User: The target is a bacterial YopX family protein.

Target sequence: MRKIIFRAKKTADKEWVLGGYVQAIQTDKETGFNKDTHFVMENNGLANEVDPETVCQYTGLTDKNGRKIFEGDICDFSVFDYNGSDTKYKGVVVYTGSRFMLWKSEKSEYYGSDGGFDLDWVVGQDDEFEIIGNIFYNPELIGD

Starting binder: MDALILQYEEDGDKVTVTALNDDEFDDATTTATKEGNTYTGTVTRLDEDGKPETIFTFKFTPAQ

Here is the predicted structure of the unmutated complex.
């Protein structure tokens, strides 16, 4: 089982924070509507309110530089054939179907007629796998 | 809810969760159940009439 780490951007200053993840639901007594609030807490103590659209899971895998690979990371990678020839790709890490995959973008799985790739498999066969950015800071790195 | 102060203690396989929010929650009680690595819980206080009232519910997955 992978180590559990989340990252997200704090609402107060937009800085990243890593830690555990809390979702809290509070019902307004006058209206009956729910307020859904999200937090990431580094250790024991204050849970930092975060933007829920930026909450990313750690995949349990590291790139060639030892950096932890998270959901939303944009990565350069190769897929090798039987003869040792490679095709080079750029993709985003997505969590779908209870697994991490590499998709062409966060909105589009397919590289033409080919589907996305299983992340664990790609990292296992490509020792040059590299994080080059993420969709929050570097959306220009991913083609539409 | 503007702030959440959440404390938890690990003792082997057991984790106790305590929510320490703002001063409106001074007498609040936290209960939680664990499934896998995720706690689902409720923070409750007594209202002015002495009746239980839920302040919030939460789903908490601690970092490992």
């Amino acid at each position: 089982m992978r180590k559990i780490i989340f990252r997200a951007k704090k609402t107060a200053d937009k800085e990243w924070v890593l830690g555990g993840y809390v979702q809290a639901i509070q019902t307004d007594k006058e209206t009956g509507f729910n307020k859904d609030t999200h937090f990431v807490m580094e250790n024991n103590g204050l849970a930092n309110e975060v933007d829920p659209e930026t909450v990313c899971q750690y995949t349990g895998l590291t790139d060639k530089n030892g950096r932890k690979i998270f959901e939303g990371d944009i990565c350069d990678f190769s897929v090798f054939d039987y003869n040792g020839s490679d095709t080079k790709y750029k993709g985003v890490v997505v969590y779908t179907g209870s697994r991490f995959m590499l998709w062409k973008s966060e909105k589009s799985e397919y590289y033409g007629s080919d589907g996305g790739f299983d992340l664990d498999w790609v990292v296992g066969q490509d020792d040059e796998f590299e994080i080059i950015g993420n969709i929050f800071y570097n959306p220009e790195l991913i083609g539409d | 809810m503007d702030a959440l102060i959440l404390q938890y203690e690990e003792d082997g396989d057991k984790v106790t969760v305590t929510a320490l929010n703002d001063d409106e929650f001074d007498d609040a009680t936290t209960t939680a159940t664990k499934e896998g690595n995720t706690y689902t819980g409720t923070v409750t206080r007594l209202d002015e009439d002495g009746k239980p009232e839920t302040i919030f519910t939460f789903k908490f997955t601690p970092a490992q």

All structures and outcomes here are predictions, with no binding measurements behind them.

The first trial is Y8F. Binder Y8, in strand 1, lies against target M41 and N44 and hydrogen bonds to N44 through its backbone. What happens?

Reply: The predicted effect is positive, and Y8F becomes the parent. F8 contacts target V22, M41 and A47, and its backbone pairs with G45. Nearby contacts rearrange, with binder A3 now reaching target T11 and E49. Without its hydroxyl, the ring probably suits this nonpolar patch better.

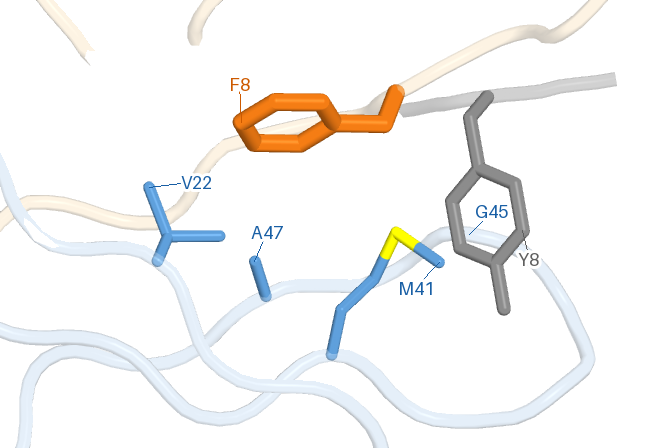
Y8F with target V22, M41, G45 and A47 in blue, the old side chain in gray and the new in orange, the old binder overlaid on the new pose. Throughout, dashed lines are the polar contacts of just the one model drawn; the discussion ignores those that don't recur across predictions.

User: What about T57E/F60Y? In binder strand 5, T57 pairs backbones with target I25, and F60 rests on target V22 and M41.

Reply: The predicted effect is neutral, so the parent stays. Both new residues keep the same partners. Backbone pairing needs no particular side chain, and tyrosine retains an aromatic ring, which may explain the tolerance.

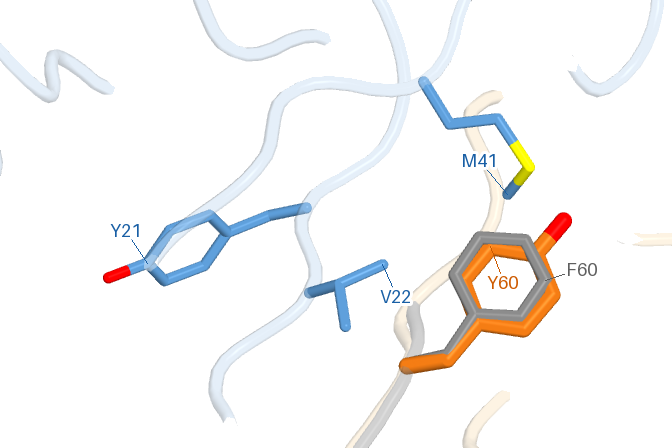
F60Y beside target Y21, V22 and M41.

User: Binder A3, in the N-terminal loop, touches target T11 and E49. How does A3P fare?

Reply: It has a strongly negative predicted effect. The binder shifts, P3 meets target A12 instead, and binder L4 and I55 lose their backbone bonds to target E49 and T27. Proline's rigid backbone may be incompatible with the loop's bound shape.

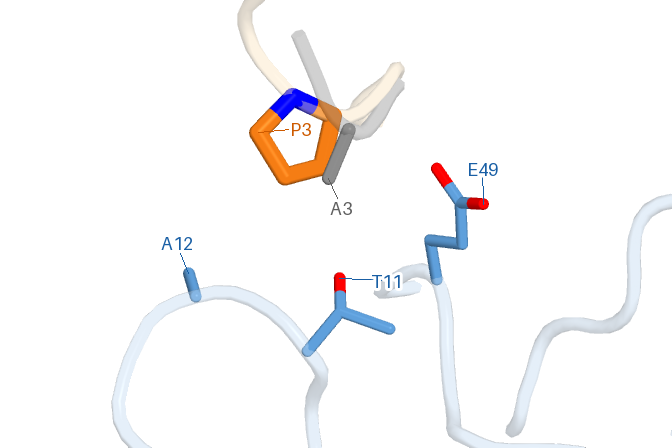
A3P with target T11, A12 and E49.

User: And T61I? Binder loop residue T61 touches target I4 and shares a backbone hydrogen bond with target Y21.

Reply: The prediction is essentially unchanged, and the mutation is not kept. I61 preserves both interactions and adds target F6, while binder L4 loses target Q26. The extra nonpolar contact seems to bring no net benefit.

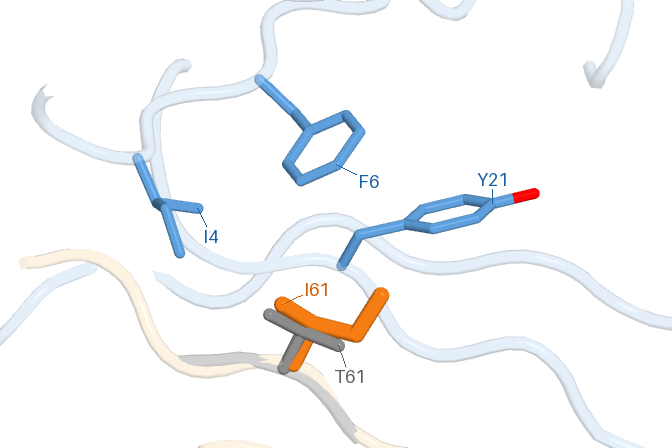
T61I near target I4, F6 and Y21.

User: M1P/Q64K changes both ends of the binder. Its M1 touches target K35, and its Q64 lies against target I4, their backbones hydrogen bonded. What follows?

Reply: A large negative effect is predicted. The variant cannot be placed reliably on the target, so there are no contacts to interpret, and neither mutation can be singled out.

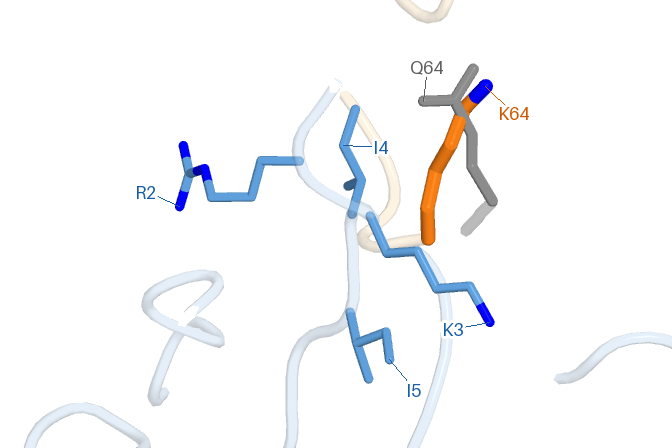
Q64K overlaid on the parent's pose, with target R2, K3, I4 and I5.

User: Binder A63, in the C-terminal loop, sits against target G19. What does A63I do?

Reply: Its predicted effect is strongly negative. I63 still touches G19, but at the other end of the chain, binder A3 and L4 each lose an interaction with target E49. A branched side chain may be too bulky so near the target backbone, though the local contacts do not establish that.

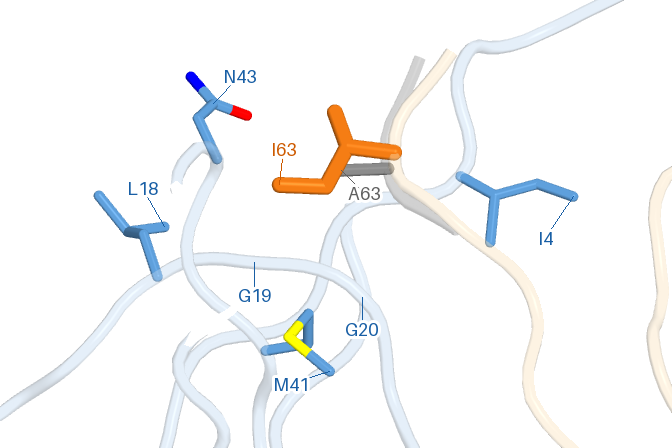
A63I among target I4, L18, G19, G20, M41 and N43.

User: Next is E24D/F56L. Binder loop residue E24 only grazes target K29, and F56, in strand 5, covers target A24, Q26 and F39.

Reply: The predicted effect is positive, and both mutations join Y8F in the parent. D24 settles against K29 and forms a salt bridge. L56 keeps A24 and Q26 but gives up F39. Binder L20 also gains target L46, while binder T61 loses its bond to target Y21. The shorter acid may position its charge better, but the trial does not separate the two mutations.

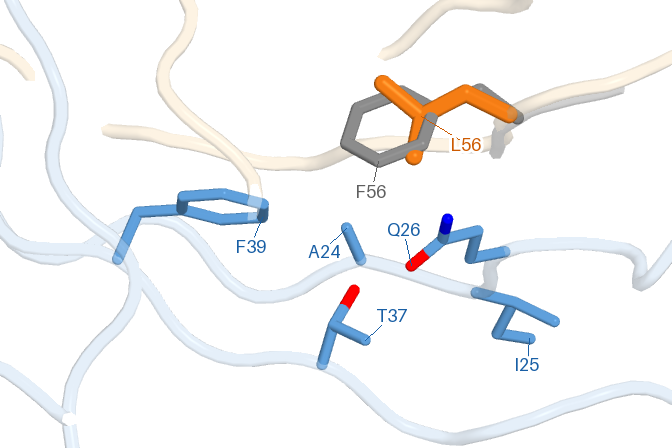
F56L with target A24, I25, Q26, T37 and F39.

User: How about F8Y/D24N? Binder F8 contacts target V22, M41 and A47, and binder D24 pairs with the charge of target K29.

Reply: Together they have a strongly negative predicted effect. Y8 keeps M41 and its backbone bond to target G45 but loses V22 and A47, and N24 makes no lasting contact. The returning hydroxyl and the missing charge could both contribute.

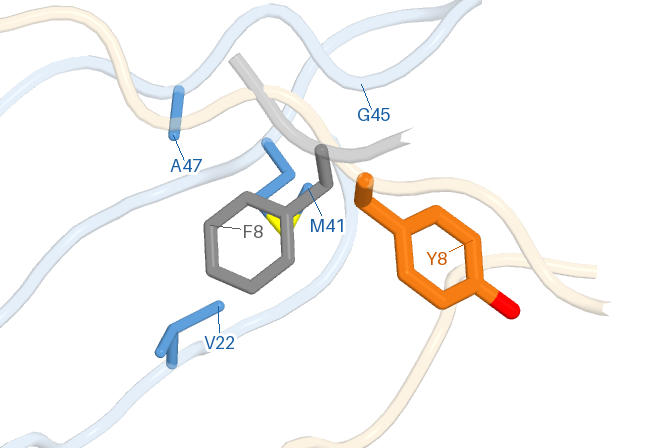
F8Y beside target V22, M41, G45 and A47.

User: Binder F60 lies on target V22 and M41, and binder A63 on target G19. What comes of F60Y/A63N?

Reply: The predicted effect is negative, and large. Both residues keep their partners, so the local contacts offer little explanation. Since F60Y is tolerated alongside T57E and A63I is unfavorable alone, enlarging position 63 is the likelier cause.

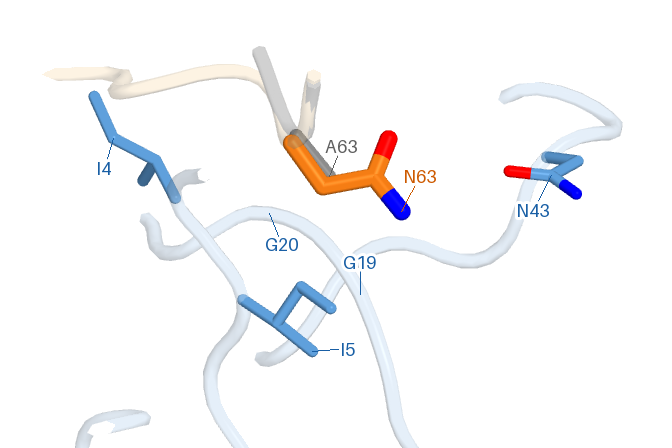
A63N with target I4, I5, G19, G20 and N43.

User: And Q7H/I55N? Binder Q7, in strand 1, hydrogen bonds to the backbone of target N44, while I55, in strand 5, pairs backbones with target T27.

Reply: This pair comes out negative in the prediction. Both bonds persist, and H7 adds target G45. Other contacts appear, but binder D24 loses its salt bridge and binder L20 leaves target L46. Those losses may outweigh the gains, with neither mutation clearly responsible.

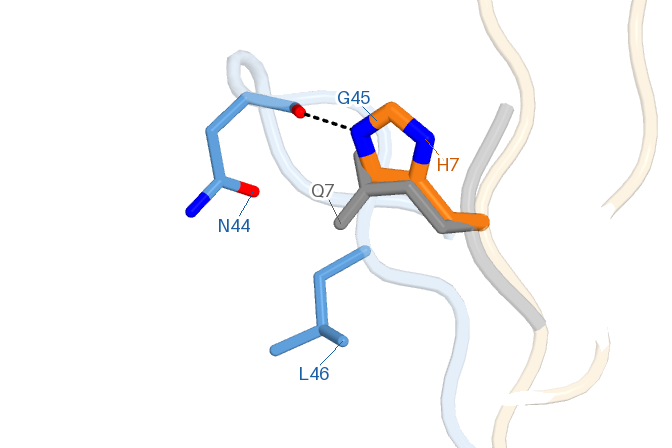
Q7H near target N44, G45 and L46.

User: What about L4N/I55Y? Binder loop residue L4 touches target F39 and bonds to target E49 through its backbone. Binder I55 pairs with target T27.

Reply: A strongly negative effect is predicted. N4 retains only the backbone pairing with E49, while Y55 keeps T27 and adds target K29. Losing leucine's nonpolar contact with F39 is a plausible cause, although I55Y may share in it.

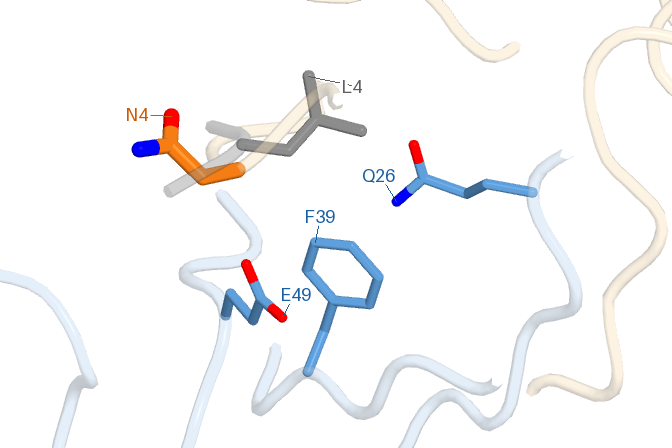
L4N with target Q26, F39 and E49.

User: Binder Q64 has both packing and a backbone bond with target I4. How does Q64V do?

Reply: The predicted effect is negative. V64 keeps both and also touches the target's M1, but binder A3 leaves target T11 and binder L4 loses its backbone pairing with target E49. These distant losses may matter more than the local gain.

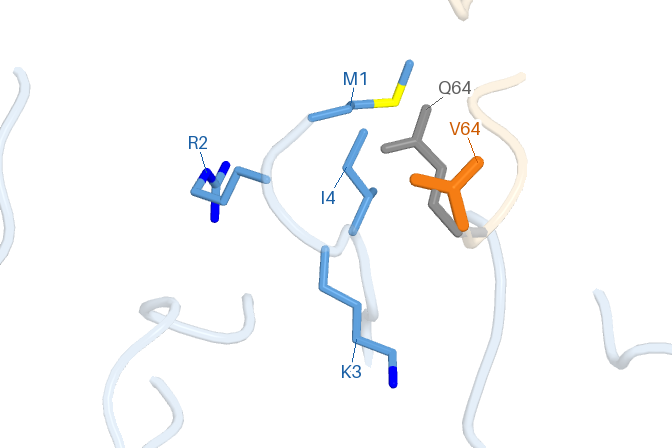
Q64V beside target M1, R2, K3 and I4.

User: Binder L56 rests on target A24 and Q26. What happens with L56M?

Reply: It has a negative predicted effect. M56 touches the same residues, and binder F58 even gains target A24, so the contacts do not account for the result. Methionine's greater flexibility may make it costlier to hold in place.

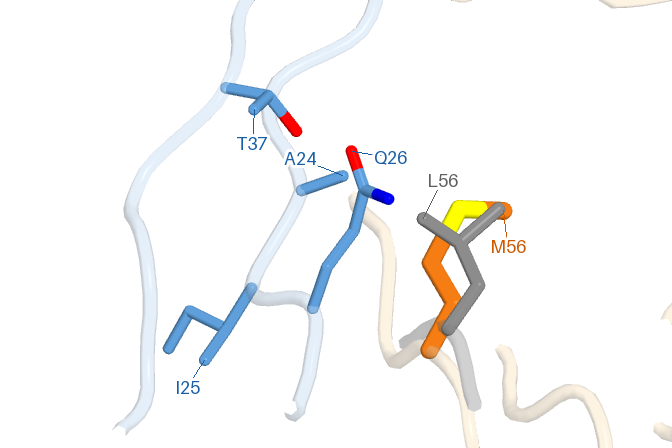
L56M with target A24, I25, Q26 and T37.

User: In binder strand 1, L6 lies against target F39 and pairs backbones with target A47. What does L6W do?

Reply: The predicted effect is strongly negative. No dependable bound arrangement emerges, leaving the contacts of W6 unknown. Tryptophan may simply be too large to fit beside F39 while the strands stay paired.

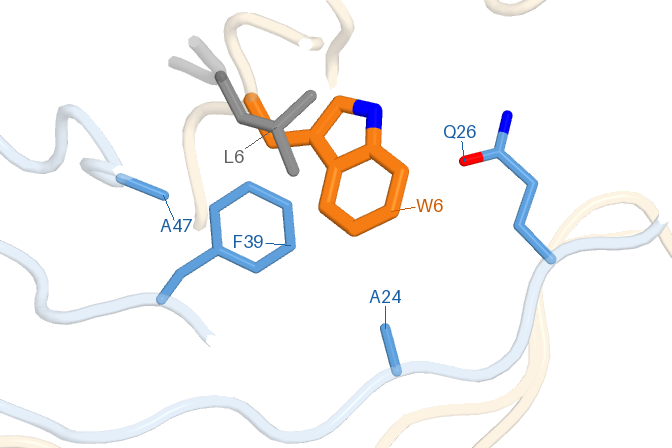
L6W with target A24, Q26, F39 and A47.

User: And D24V, at the binder residue that forms a salt bridge with target K29?

Reply: Its predicted effect is large and negative, and the binder's placement becomes uncertain. Valine cannot pair with lysine's charge. Together with the D24N variant, this suggests that the acid matters, though aspartate could also be shaping the loop.

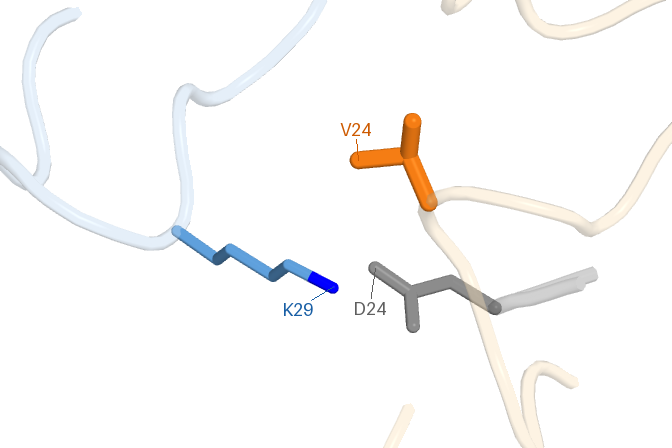
D24V overlaid on the parent's pose, with target K29.

User: What about Q64E, where the binder's glutamine touches target I4 and shares a backbone bond with it?

Reply: The effect is predicted to be negative. E64 keeps both interactions, and binder T61 regains its bond to target Y21. Nothing in these contacts explains the decline.

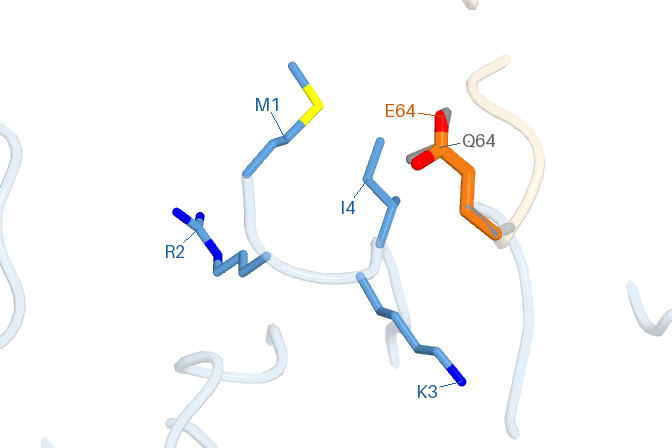
Q64E near target M1, R2, K3 and I4.

User: Binder T57 pairs its backbone with target I25. How does T57V fare?

Reply: The predicted effect is strongly negative. The binder moves, V57 only brushes target M41 and G45, and the backbone bonds to target I25 and T27 disappear. Valine resembles threonine in shape, and glutamate is tolerated in T57E/F60Y, so polarity here may help keep the strand in position.

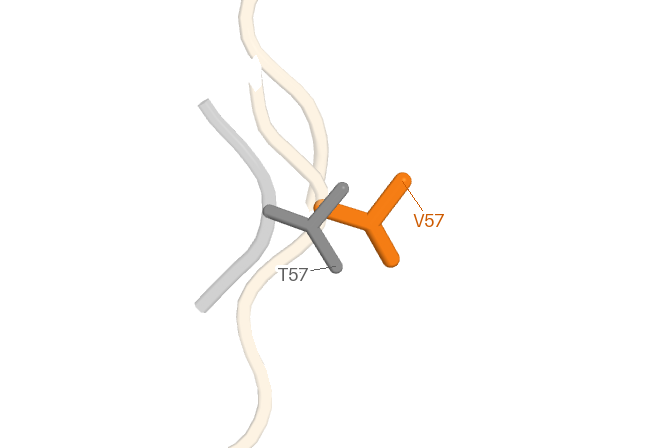
T57V, with the old binder overlaid on the new pose and no target residue near enough to draw.

User: What comes of F8E/L56A? Binder F8 sits on target V22, M41 and A47, and binder L56 on target A24 and Q26.

Reply: A large negative effect is predicted. E8 has no stable contact, A56 keeps only Q26, and binder L4 loses its bonds to target E49. Placing a charge at a nonpolar patch and shortening the leucine probably both cost packing, in unknown shares.

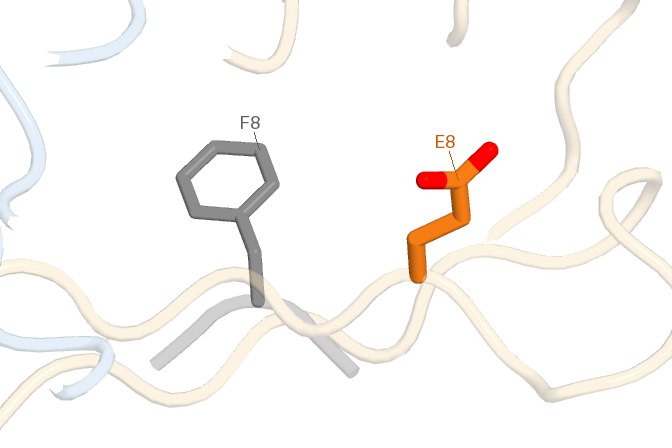
F8E, with the old binder overlaid on the new pose and no target residue within drawing range.

User: Which design is best overall?

Reply: Y8F/E24D/F56L, which is predicted to be far better than the start and has a confidently modelled interface.

Its sequence: MDALILQFEEDGDKVTVTALNDDDFDDATTTATKEGNTYTGTVTRLDEDGKPETILTFKFTPAQ

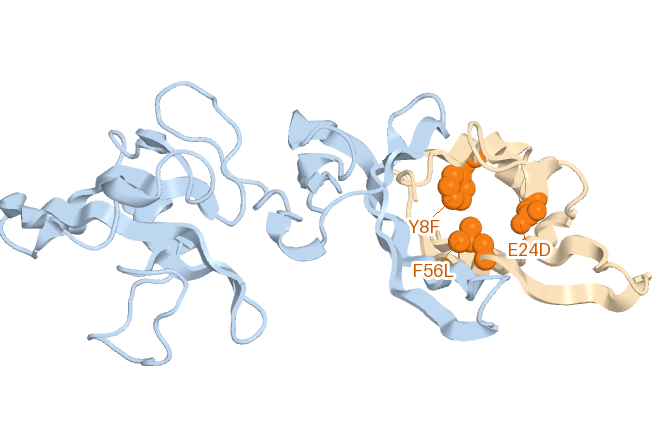
The whole final complex, with the target pale blue, the binder pale orange and the side chains of Y8F/E24D/F56L as orange spheres.

User: What does this target want from a binder?

Reply: The predictions favor backbone pairing along two stretches of the target. Binder positions 4, 6 and 8 pair with target E49, A47 and G45, and binder positions 55, 57 and 59 with target T27, I25 and Q23.

Nonpolar side chains cover the surface between them. On the binder, the favored arrangement has phenylalanine at 8 and an aromatic ring at 60 against target V22 and M41, leucines at 4 and 6 against target F39, and leucine at 56 against target A24 and Q26. Around that core, the predictions favor aspartate at 24 for target K29, a small alanine at 63 against target G19, a polar residue at 57, and glutamine at 64 beside target I4.

They disfavor proline at binder position 3, tryptophan at 6, valine at 24 or 57, methionine at 56 and larger residues at 63. Polar replacements at 4 and 8 also look unfavorable, though that evidence comes mostly from paired mutations. An added contact is not enough to improve predicted binding, so each mutation is best judged by what it does across the whole interface.